# Substitutions in an antibody Fv against a Gordonia amarae ABM domain-containing protein

Target, ABM domain-containing protein from Gordonia amarae: MSPDLAVSAVQELAQLTIVPGSAGEFEAAFGKVLPALRSASGCLGAELLRSVDVPDTYVLRVDWARLEDHTEHFPASEAGQQVFEVLKSYCAGPPHVIHVATAGVNG

Starting Fv, numbered sequentially along each chain: VH: EVKLVESGEGLVKPGGSLKLSCAASGFTFSSYGMSWVRQTPEKRLDWVAYITQDGSLTYYADTVKGRFTISRDNARNTLYLQMSSLKSEDTAMYYCTRLAWNKKYRGIDVWGTGTTVTVSS VL: DIVMTQSQKFMSTSVGDRVSVTCKASQNIYGFVAWYQQKSGQSPKVVIYSFGNRASGVPDRFTGSGSGTDFTLTISNVQSEDLAEYFCHQVFIIPLTFGGGTKLEIK

Computed backbone of the complex, before any changes:
């Protein structure tokens, strides 16, 4: 991956609600699969962010070189299945996912 | 026995308002995320809104965002849908639904009986 | 939004036959599809949860299969009481979208 792809990247923002009382276990489990996510084809970076406003709520932020890297290639990959199994085990309800790109105003 | 019973049916003019209620019984209401799903006269099912177990987060279909408000009162085991600026395309049977969400079962495991909203001049 | 497509609006079959209702997702949804049966004048009822798990009281002749983007509800040994409309539903991410429905007719 090159730095030039980062400026045109699509950013995934996935809001996750975690089973109450499981946040510590979730963070530990996600930490184990985070290297696989970061090495996935088309992944330019990934962070798990914890909400300071809403308990047991996280935002997974992933920079993708192309939208299809997240929506088509990642689910078919071993890394995608590893991340999926963690989310399947710990999410209390459906995630809300949007994909964004840098708006031109940021210059 | 798990039950969801909607009320608040009505015939309203375009631009009008209506509030739907859903009484839940037979389960721990606060343990479930809840949704409103509507069925149009053409029988299409449209997801309308979702609210988390404690009510802290709400989500809406683009077609109703800014016009509808989902809410819940966990002490009274009641889900609500406040509808405003109603349009003819909002005409439907509105279902209160309970979402099963665990490792083995994901899907709407309880549907209410439905309540009819008609928006007509 | 994830579009769920049921390309067959109507299907006709006979008692004892095997019928397959198909559903295609516009992106990989990791097997997060549920199936509902709606008989005339009734509310929908879940028959298959995600991952092919049959709801309580649903006969074994109902099975859910598929992965990625392509999903199938199969009814073997069709019975007259299976006359209904069948809807697929993605239970992966918000908005939780439905297929357009497939009406099954029994000759």
């Amino acid at each position: 991956m090159s730095p030039d792809l980062a400026v045109s990247a699509v950013q995934e923002l996935a809001q996750l609600t975690i089973v109450p009382g499981s946040a510590g276990e979730f963070e530990a489990a996600f930490g184990k699969v985070l290297p696989a996510l970061r090495s996935a084809s088309g992944c330019l970076g990934a962070e798990l962010l914890r909400s300071v406003d809403v308990p047991d709520t996280y935002v997974l932020r992933v920079d993708w070189a192309r939208l299809e890297d997240h929506t088509e290639h990642f689910p078919a990959s071993e890394a995608g299945q590893q991340v999926f199994e963690v989310l399947k085990s710990y999410c209390a309800g459906p995630p809300h996912v949007i994909h964004v790109a840098t708006a031109g105003v940021n210059g | 026995e798990v039950k969801l019973v909607e009320s608040g049916e009505g015939l309203v003019k375009p631009g009008g308002s209506l509030k739907l209620s859903c009484a839940a019984s037979g389960f721990t209401f606060s343990s479930y995320g809840m949704s409103w799903v509507r069925q149009t006269p053409e029988k299409r099912l449209d997801w309308v809104a979702y609210i988390t177990q404690d009510g802290s987060l709400t989500y809406y279909a683009d077609t109703v965002k800014g016009r509808f408000t989902i809410s819940r009162d966990n002490a009274r085991n009641t889900l609500y849908l406040q509808m405003s600026s109603l349009k003819s395309e909002d005409t439907a049977m509105y279902y209160c639904t309970r979402l099963a969400w665990n490792k083995k079962y994901r899907g709407i495991d309880v549907w209410g009986t439905g309540t009819t909203v008609t928006v007509s001049s | 939004d994830i579009v769920m497509t049921q390309s067959q609006k109507f299907m006709s079959t006979s008692v004892g036959d095997r019928v397959s209702v198909t559903c295609k997702a516009s992106q990989n949804i990791y097997g997060f599809v549920a199936w509902y049966q709606q008989k005339s004048g009734q509310s929908p009822k879940v028959v298959i949860y995600s991952f092919g798990n049959r709801a309580s009281g649903v006969p074994d002749r109902f099975t859910g299969s598929g992965s990625g983007t392509d999903f199938t509800l199969t009814i073997s040994n069709v019975q007259s009481e299976d006359l209904a409309e069948y809807f697929c539903h993605q239970v992966f991410i918000i908005p939780l979208t439905f297929g357009g429905g497939t009406k099954l007719e029994i000759k």

All structures and binding effects here are computational predictions, with no experimental measurement behind them.

## Trial 1: heavy-chain L99V

Heavy-chain L99V is predicted to give a much worse binder than the template, the best design so far, which is at present the starting Fv. L99, in CDR-H3, rests against P94 in a target loop. With valine, no reliable bound structure emerges. The shorter side chain, branched next to the backbone, may fit the proline ring poorly.

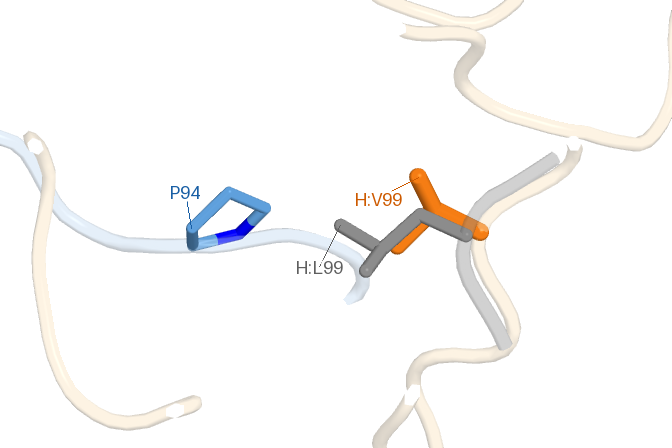
Heavy-chain L99V beside target P94, with the old side chain in gray, the new one in orange and the target in blue. Here and below, any dashes link polar atoms that lie close in one sampled model; only those that persist from model to model count as bonds in the text.

## Trial 2: heavy-chain Y50N

Our model estimates that heavy-chain Y50N greatly diminishes binding. Y50, in CDR-H2, also lies against target P94, and the asparagine variant cannot be placed with confidence. Aromatic rings pair well with proline, and a small polar amide probably cannot replace that surface.

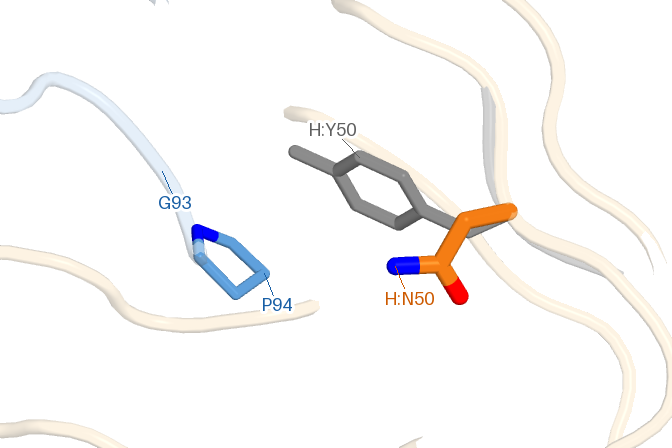
Heavy-chain Y50N with target G93 and P94.

## Trial 3: heavy-chain Y59M

Heavy-chain Y59M, placed in the template, seems unfavorable to predicted binding. Y59, in CDR-H2, touches the target's strand residues Q15 and H96 and hydrogen-bonds to Q15. Methionine keeps only the H96 contact. It has neither ring nor hydroxyl, and losing Q15 is the likely cost.

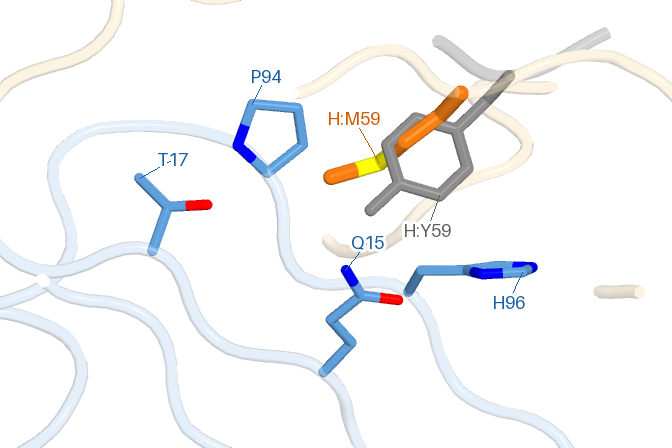
Heavy-chain Y59M with target Q15, T17, P94 and H96.

## Trial 4: heavy-chain Y59R + light-chain F32W

After heavy-chain Y59R + light-chain F32W, the binder is expected to show a large loss in affinity. The pair removes the tyrosine that meets target Q15 and H96 and enlarges a CDR-L1 residue that has no consistent target contact. The resulting complex is too uncertain to interpret, and neither substitution can be blamed alone.

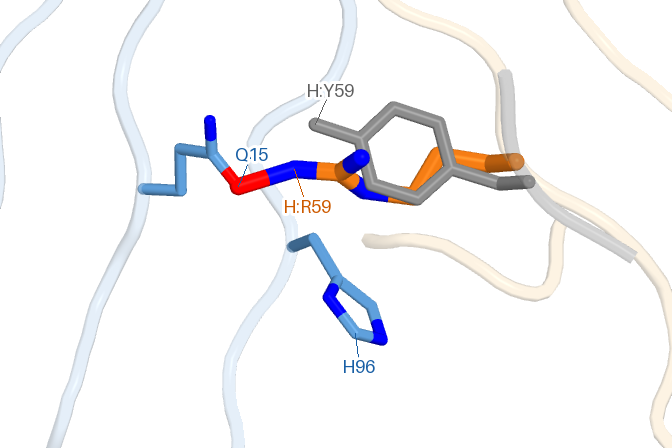
Heavy-chain Y59R with target Q15 and H96.

## Trial 5: heavy-chain L99I

Heavy-chain L99I probably makes a far weaker binder, according to the prediction. Leucine's packing against target P94 again gives way to an unresolved binding arrangement. Isoleucine matches leucine in size but branches where valine does, which suggests that this position needs the right shape as well as hydrophobicity.

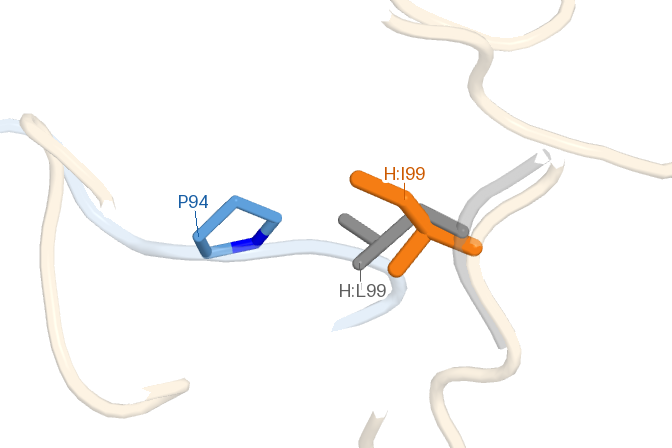
Heavy-chain L99I beside target P94.

## Trial 6: light-chain N28H

Our model estimates that light-chain N28H boosts binding. Both residues at this CDR-L1 position touch P75 in a target helix, and heavy-chain K103 loses its contact with target K88. These contacts do not clearly explain the gain, though a flat imidazole may cover proline better than an amide does. N28H joins the template.

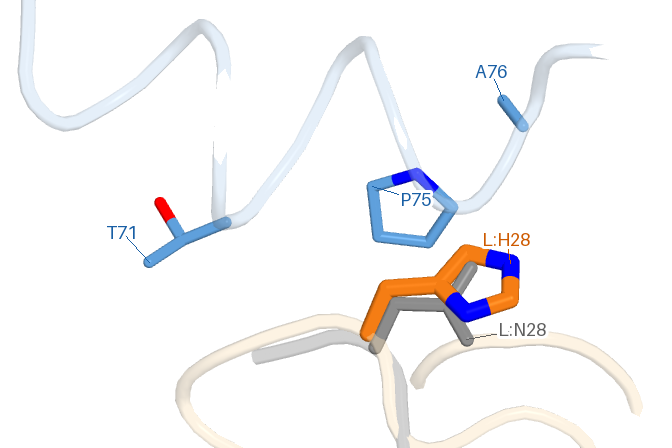
Light-chain N28H with target T71, P75 and A76.

## Trial 7: light-chain F92Y

Light-chain F92Y appears inconsequential for predicted binding. This CDR-L3 residue only grazes target P95, as either phenylalanine or tyrosine. The added hydroxyl seems to find no partner, and the template keeps F92.

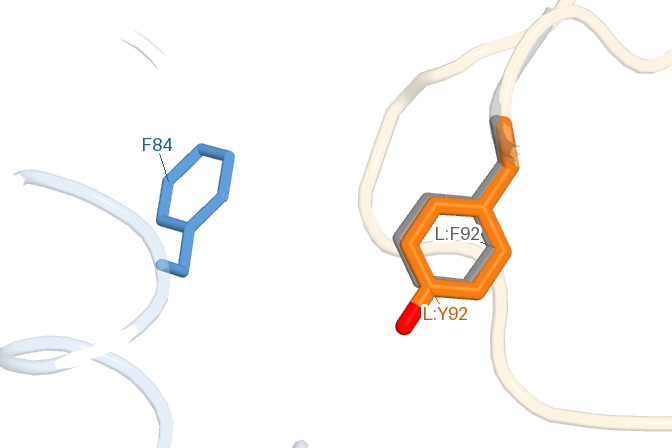
Light-chain F92Y near target F84.

## Trial 8: light-chain H28K

With light-chain H28K, computed affinity falls far below the template's. Lysine preserves the contact with target P75 and even adds a hydrogen bond to its backbone, so the contacts do not account for the loss. Perhaps a flexible, charged chain suits this surface less well than a compact ring. H28 stays.

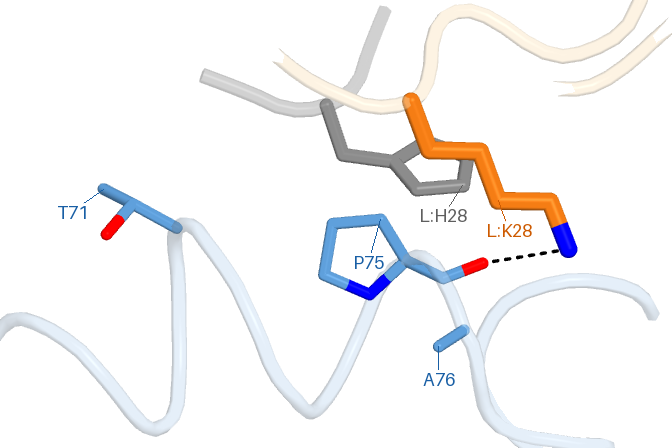
Light-chain H28K with target T71, P75 and A76.

## Trial 9: heavy-chain Y50F

Heavy-chain Y50F is predicted to be a worse binder. Phenylalanine still sits against target P94, while heavy-chain K103 loses the contact it makes with target S89 in the template. The ring alone appears insufficient. Tyrosine's hydroxyl shows no bond to the target, so its contribution remains unexplained.

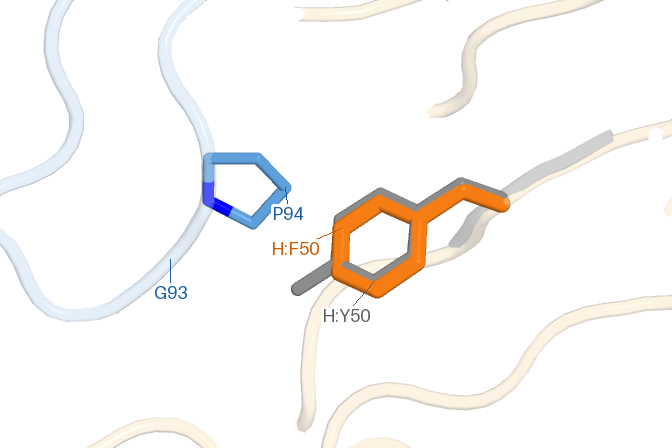
Heavy-chain Y50F with target G93 and P94.

## Trial 10: heavy-chain Q53E

Our model estimates that heavy-chain Q53E leaves binding essentially unchanged. Q53, in CDR-H2, hydrogen-bonds to the backbone of target A92, which glutamate merely brushes. Heavy-chain W101 moves its hydrogen bond from the backbone of target G93 to that of C91. Heavy-chain Y50 and K103 lose contact with target P94 and S89, respectively. The loop seems to tolerate this rearrangement, but the template retains Q53.

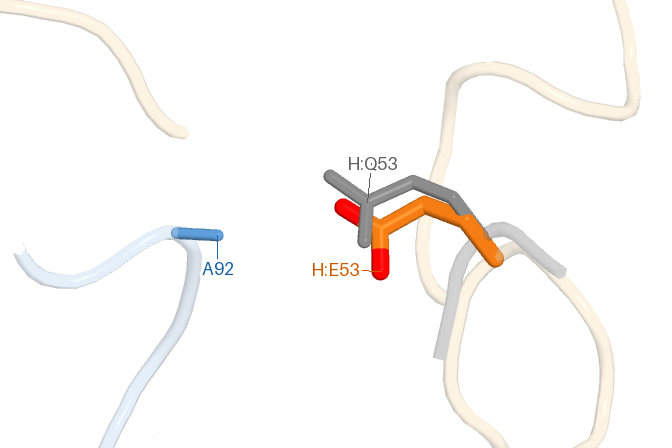
Heavy-chain Q53E beside target A92.

## Trial 11: light-chain L96H

In the template, light-chain L96H seems highly unfavorable to modelled binding. L96, in CDR-L3, is another residue nestled against target P94, and histidine leaves no trustworthy pose. A rigid, polar ring probably disrupts the largely nonpolar pocket that both chains form around this proline.

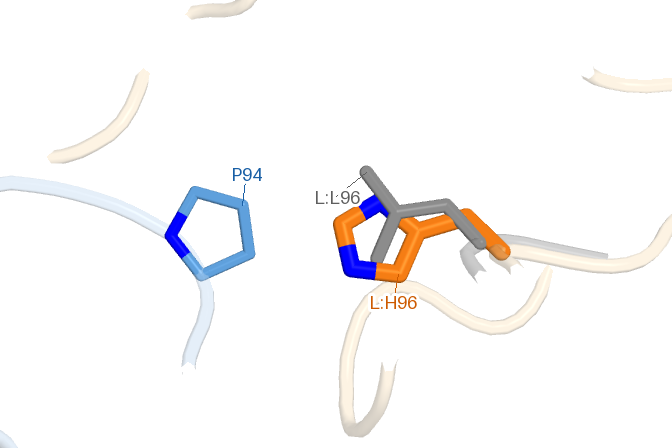
Light-chain L96H, laid onto the earlier design's pose, beside target P94.

## Trial 12: heavy-chain K103P

After heavy-chain K103P, the binder is expected to roughly match the template in affinity. K103, in CDR-H3, touches target S89, whereas proline only skims target K88. The lysine contact therefore appears to contribute little. With nothing gained, K103 remains.

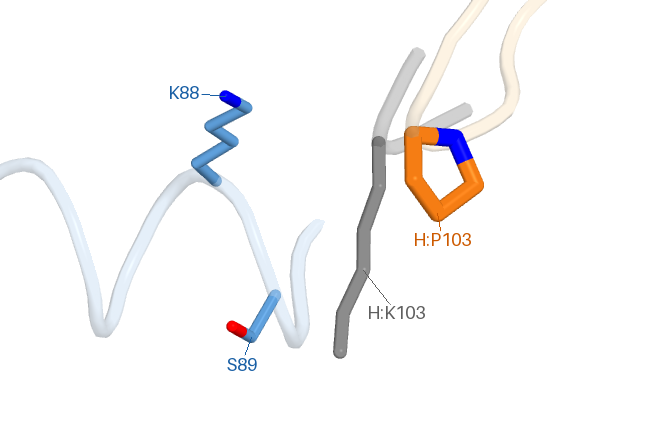
Heavy-chain K103P with target K88 and S89.

## Trial 13: light-chain Y30W + I94T

Light-chain Y30W + I94T is predicted to be a neutral change. In CDR-L1, tryptophan keeps tyrosine's contacts with target P75, G80, Q81 and F84 but loses the hydrogen bond to the G80 backbone.

In CDR-L3, threonine retains the contact with target P94 and the backbone-to-backbone bond with P95. It trades isoleucine's packing against target P95 and H96 for a hydrogen bond to H96. Heavy-chain W101 again shifts its bond from target G93 to C91. Gains and losses may cancel, and the pair is not carried forward.

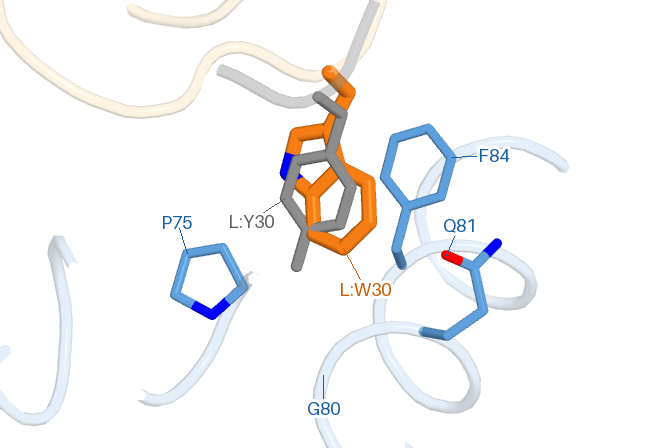
Light-chain Y30W with target P75, G80, Q81 and F84.

## Trial 14: light-chain Y30L + F32W

Our model estimates that light-chain Y30L + F32W greatly boosts binding. Leucine keeps target P75 and F84 but gives up G80 and Q81, including the hydrogen bond. W32 lies against target K88, where phenylalanine had no lasting contact. Elsewhere, light-chain H28 gains target A76, heavy-chain K103 moves from target S89 to K88, and light-chain I93 loses target P95.

Plausibly, the smaller leucine lets CDR-L1 settle against the helices while the broad indole meets lysine's hydrocarbon stem. Neither substitution is tested alone, and F32W also appears in the unfavorable pair of trial 4, so the credit belongs to the combination. Both enter the template.

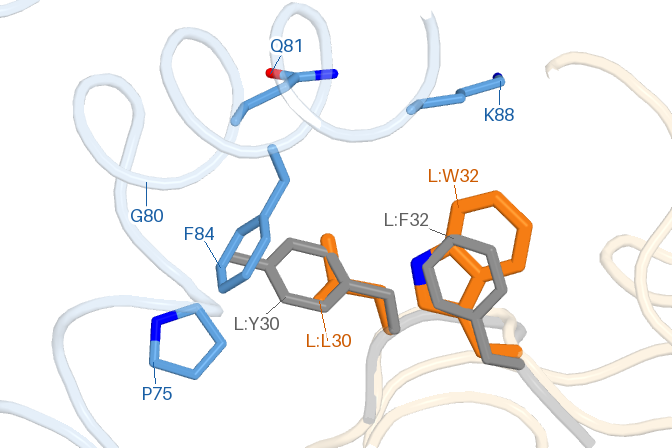
Light-chain Y30L + F32W with target P75, G80, Q81, F84 and K88.

## Trial 15: heavy-chain Y50I + L57Y

Heavy-chain Y50I + L57Y appears very unfavorable to computed binding. In the template, these CDR-H2 residues touch target P94 and V54, respectively, but the variant has no dependable bound arrangement. The loss agrees with the other replacements of Y50, although the bulkier Y57 could also contribute.

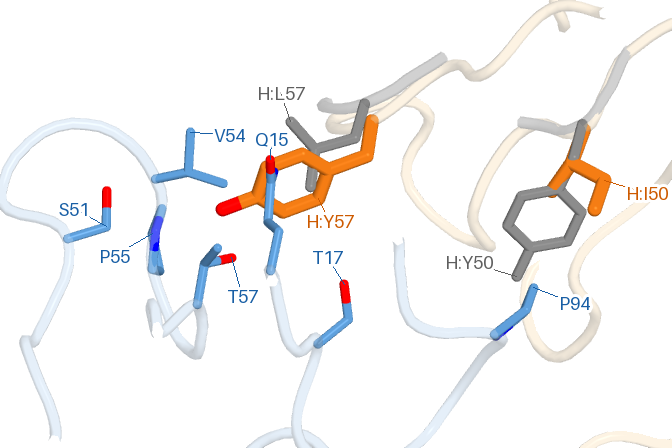
Heavy-chain Y50I + L57Y, laid onto the earlier design's pose, with target Q15, V54, T57 and P94 among the residues drawn.

## Trial 16: light-chain F51E

After light-chain F51E, the binder is predicted to gain affinity over the template. F51, in CDR-L2, touches target K88 in the starting Fv but no longer does so consistently. Glutamate forms a salt bridge with that lysine, the likely source of the gain. Heavy-chain R106 also comes against target K88, and the new negative charge may offset their repulsion. F51E is kept.

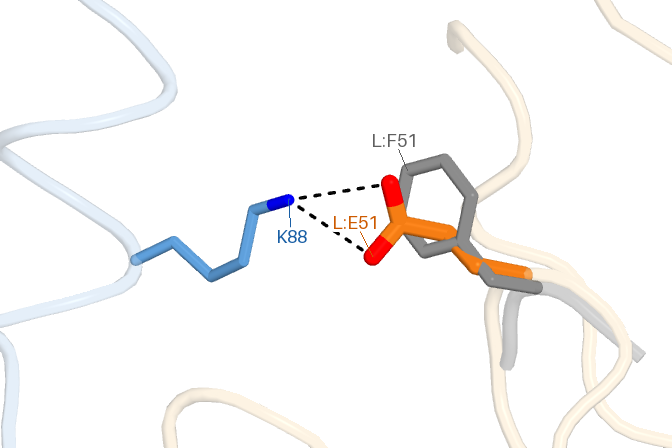
Light-chain F51E beside target K88.

## What this target wants from a binder

The best design carries light-chain N28H + Y30L + F32W + F51E with the heavy chain unchanged. It has a confidently modelled interface and is predicted to bind far better than the starting Fv.

Final sequence: VH: EVKLVESGEGLVKPGGSLKLSCAASGFTFSSYGMSWVRQTPEKRLDWVAYITQDGSLTYYADTVKGRFTISRDNARNTLYLQMSSLKSEDTAMYYCTRLAWNKKYRGIDVWGTGTTVTVSS VL: DIVMTQSQKFMSTSVGDRVSVTCKASQHILGWVAWYQQKSGQSPKVVIYSEGNRASGVPDRFTGSGSGTDFTLTISNVQSEDLAEYFCHQVFIIPLTFGGGTKLEIK

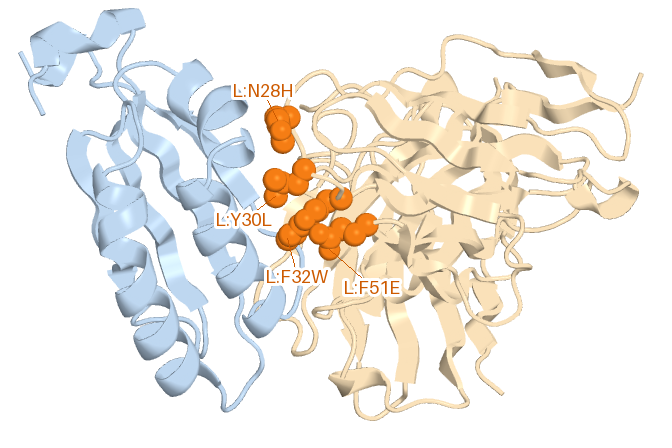
The whole final complex, with the target in pale blue, the binder in pale orange and the side chains that differ from the start as orange spheres.

The predictions favor preserving the pocket around target P94: tyrosine at heavy-chain 50 and leucine at both heavy-chain 99 and light-chain 96. Heavy-chain W101 spans target C91 to P94, and light-chain I94 bonds to the backbone of target P95, though neither contribution is isolated. Beside this pocket, tyrosine is favored at heavy-chain 59, where it reaches target Q15 and H96.

On the target's helices, the predictions favor histidine at light-chain 28 against P75, and the pairing of light-chain L30 against P75 and F84 with W32 against K88. They also favor an acidic partner for target K88 at light-chain 51. Heavy-chain 53 and 103 and light-chain 92 tolerate the substitutions tried, without benefit.

The predictions argue against valine or isoleucine at heavy-chain 99, histidine at light-chain 96, lysine at light-chain 28, and replacing the tyrosines at heavy-chain 50 and 59.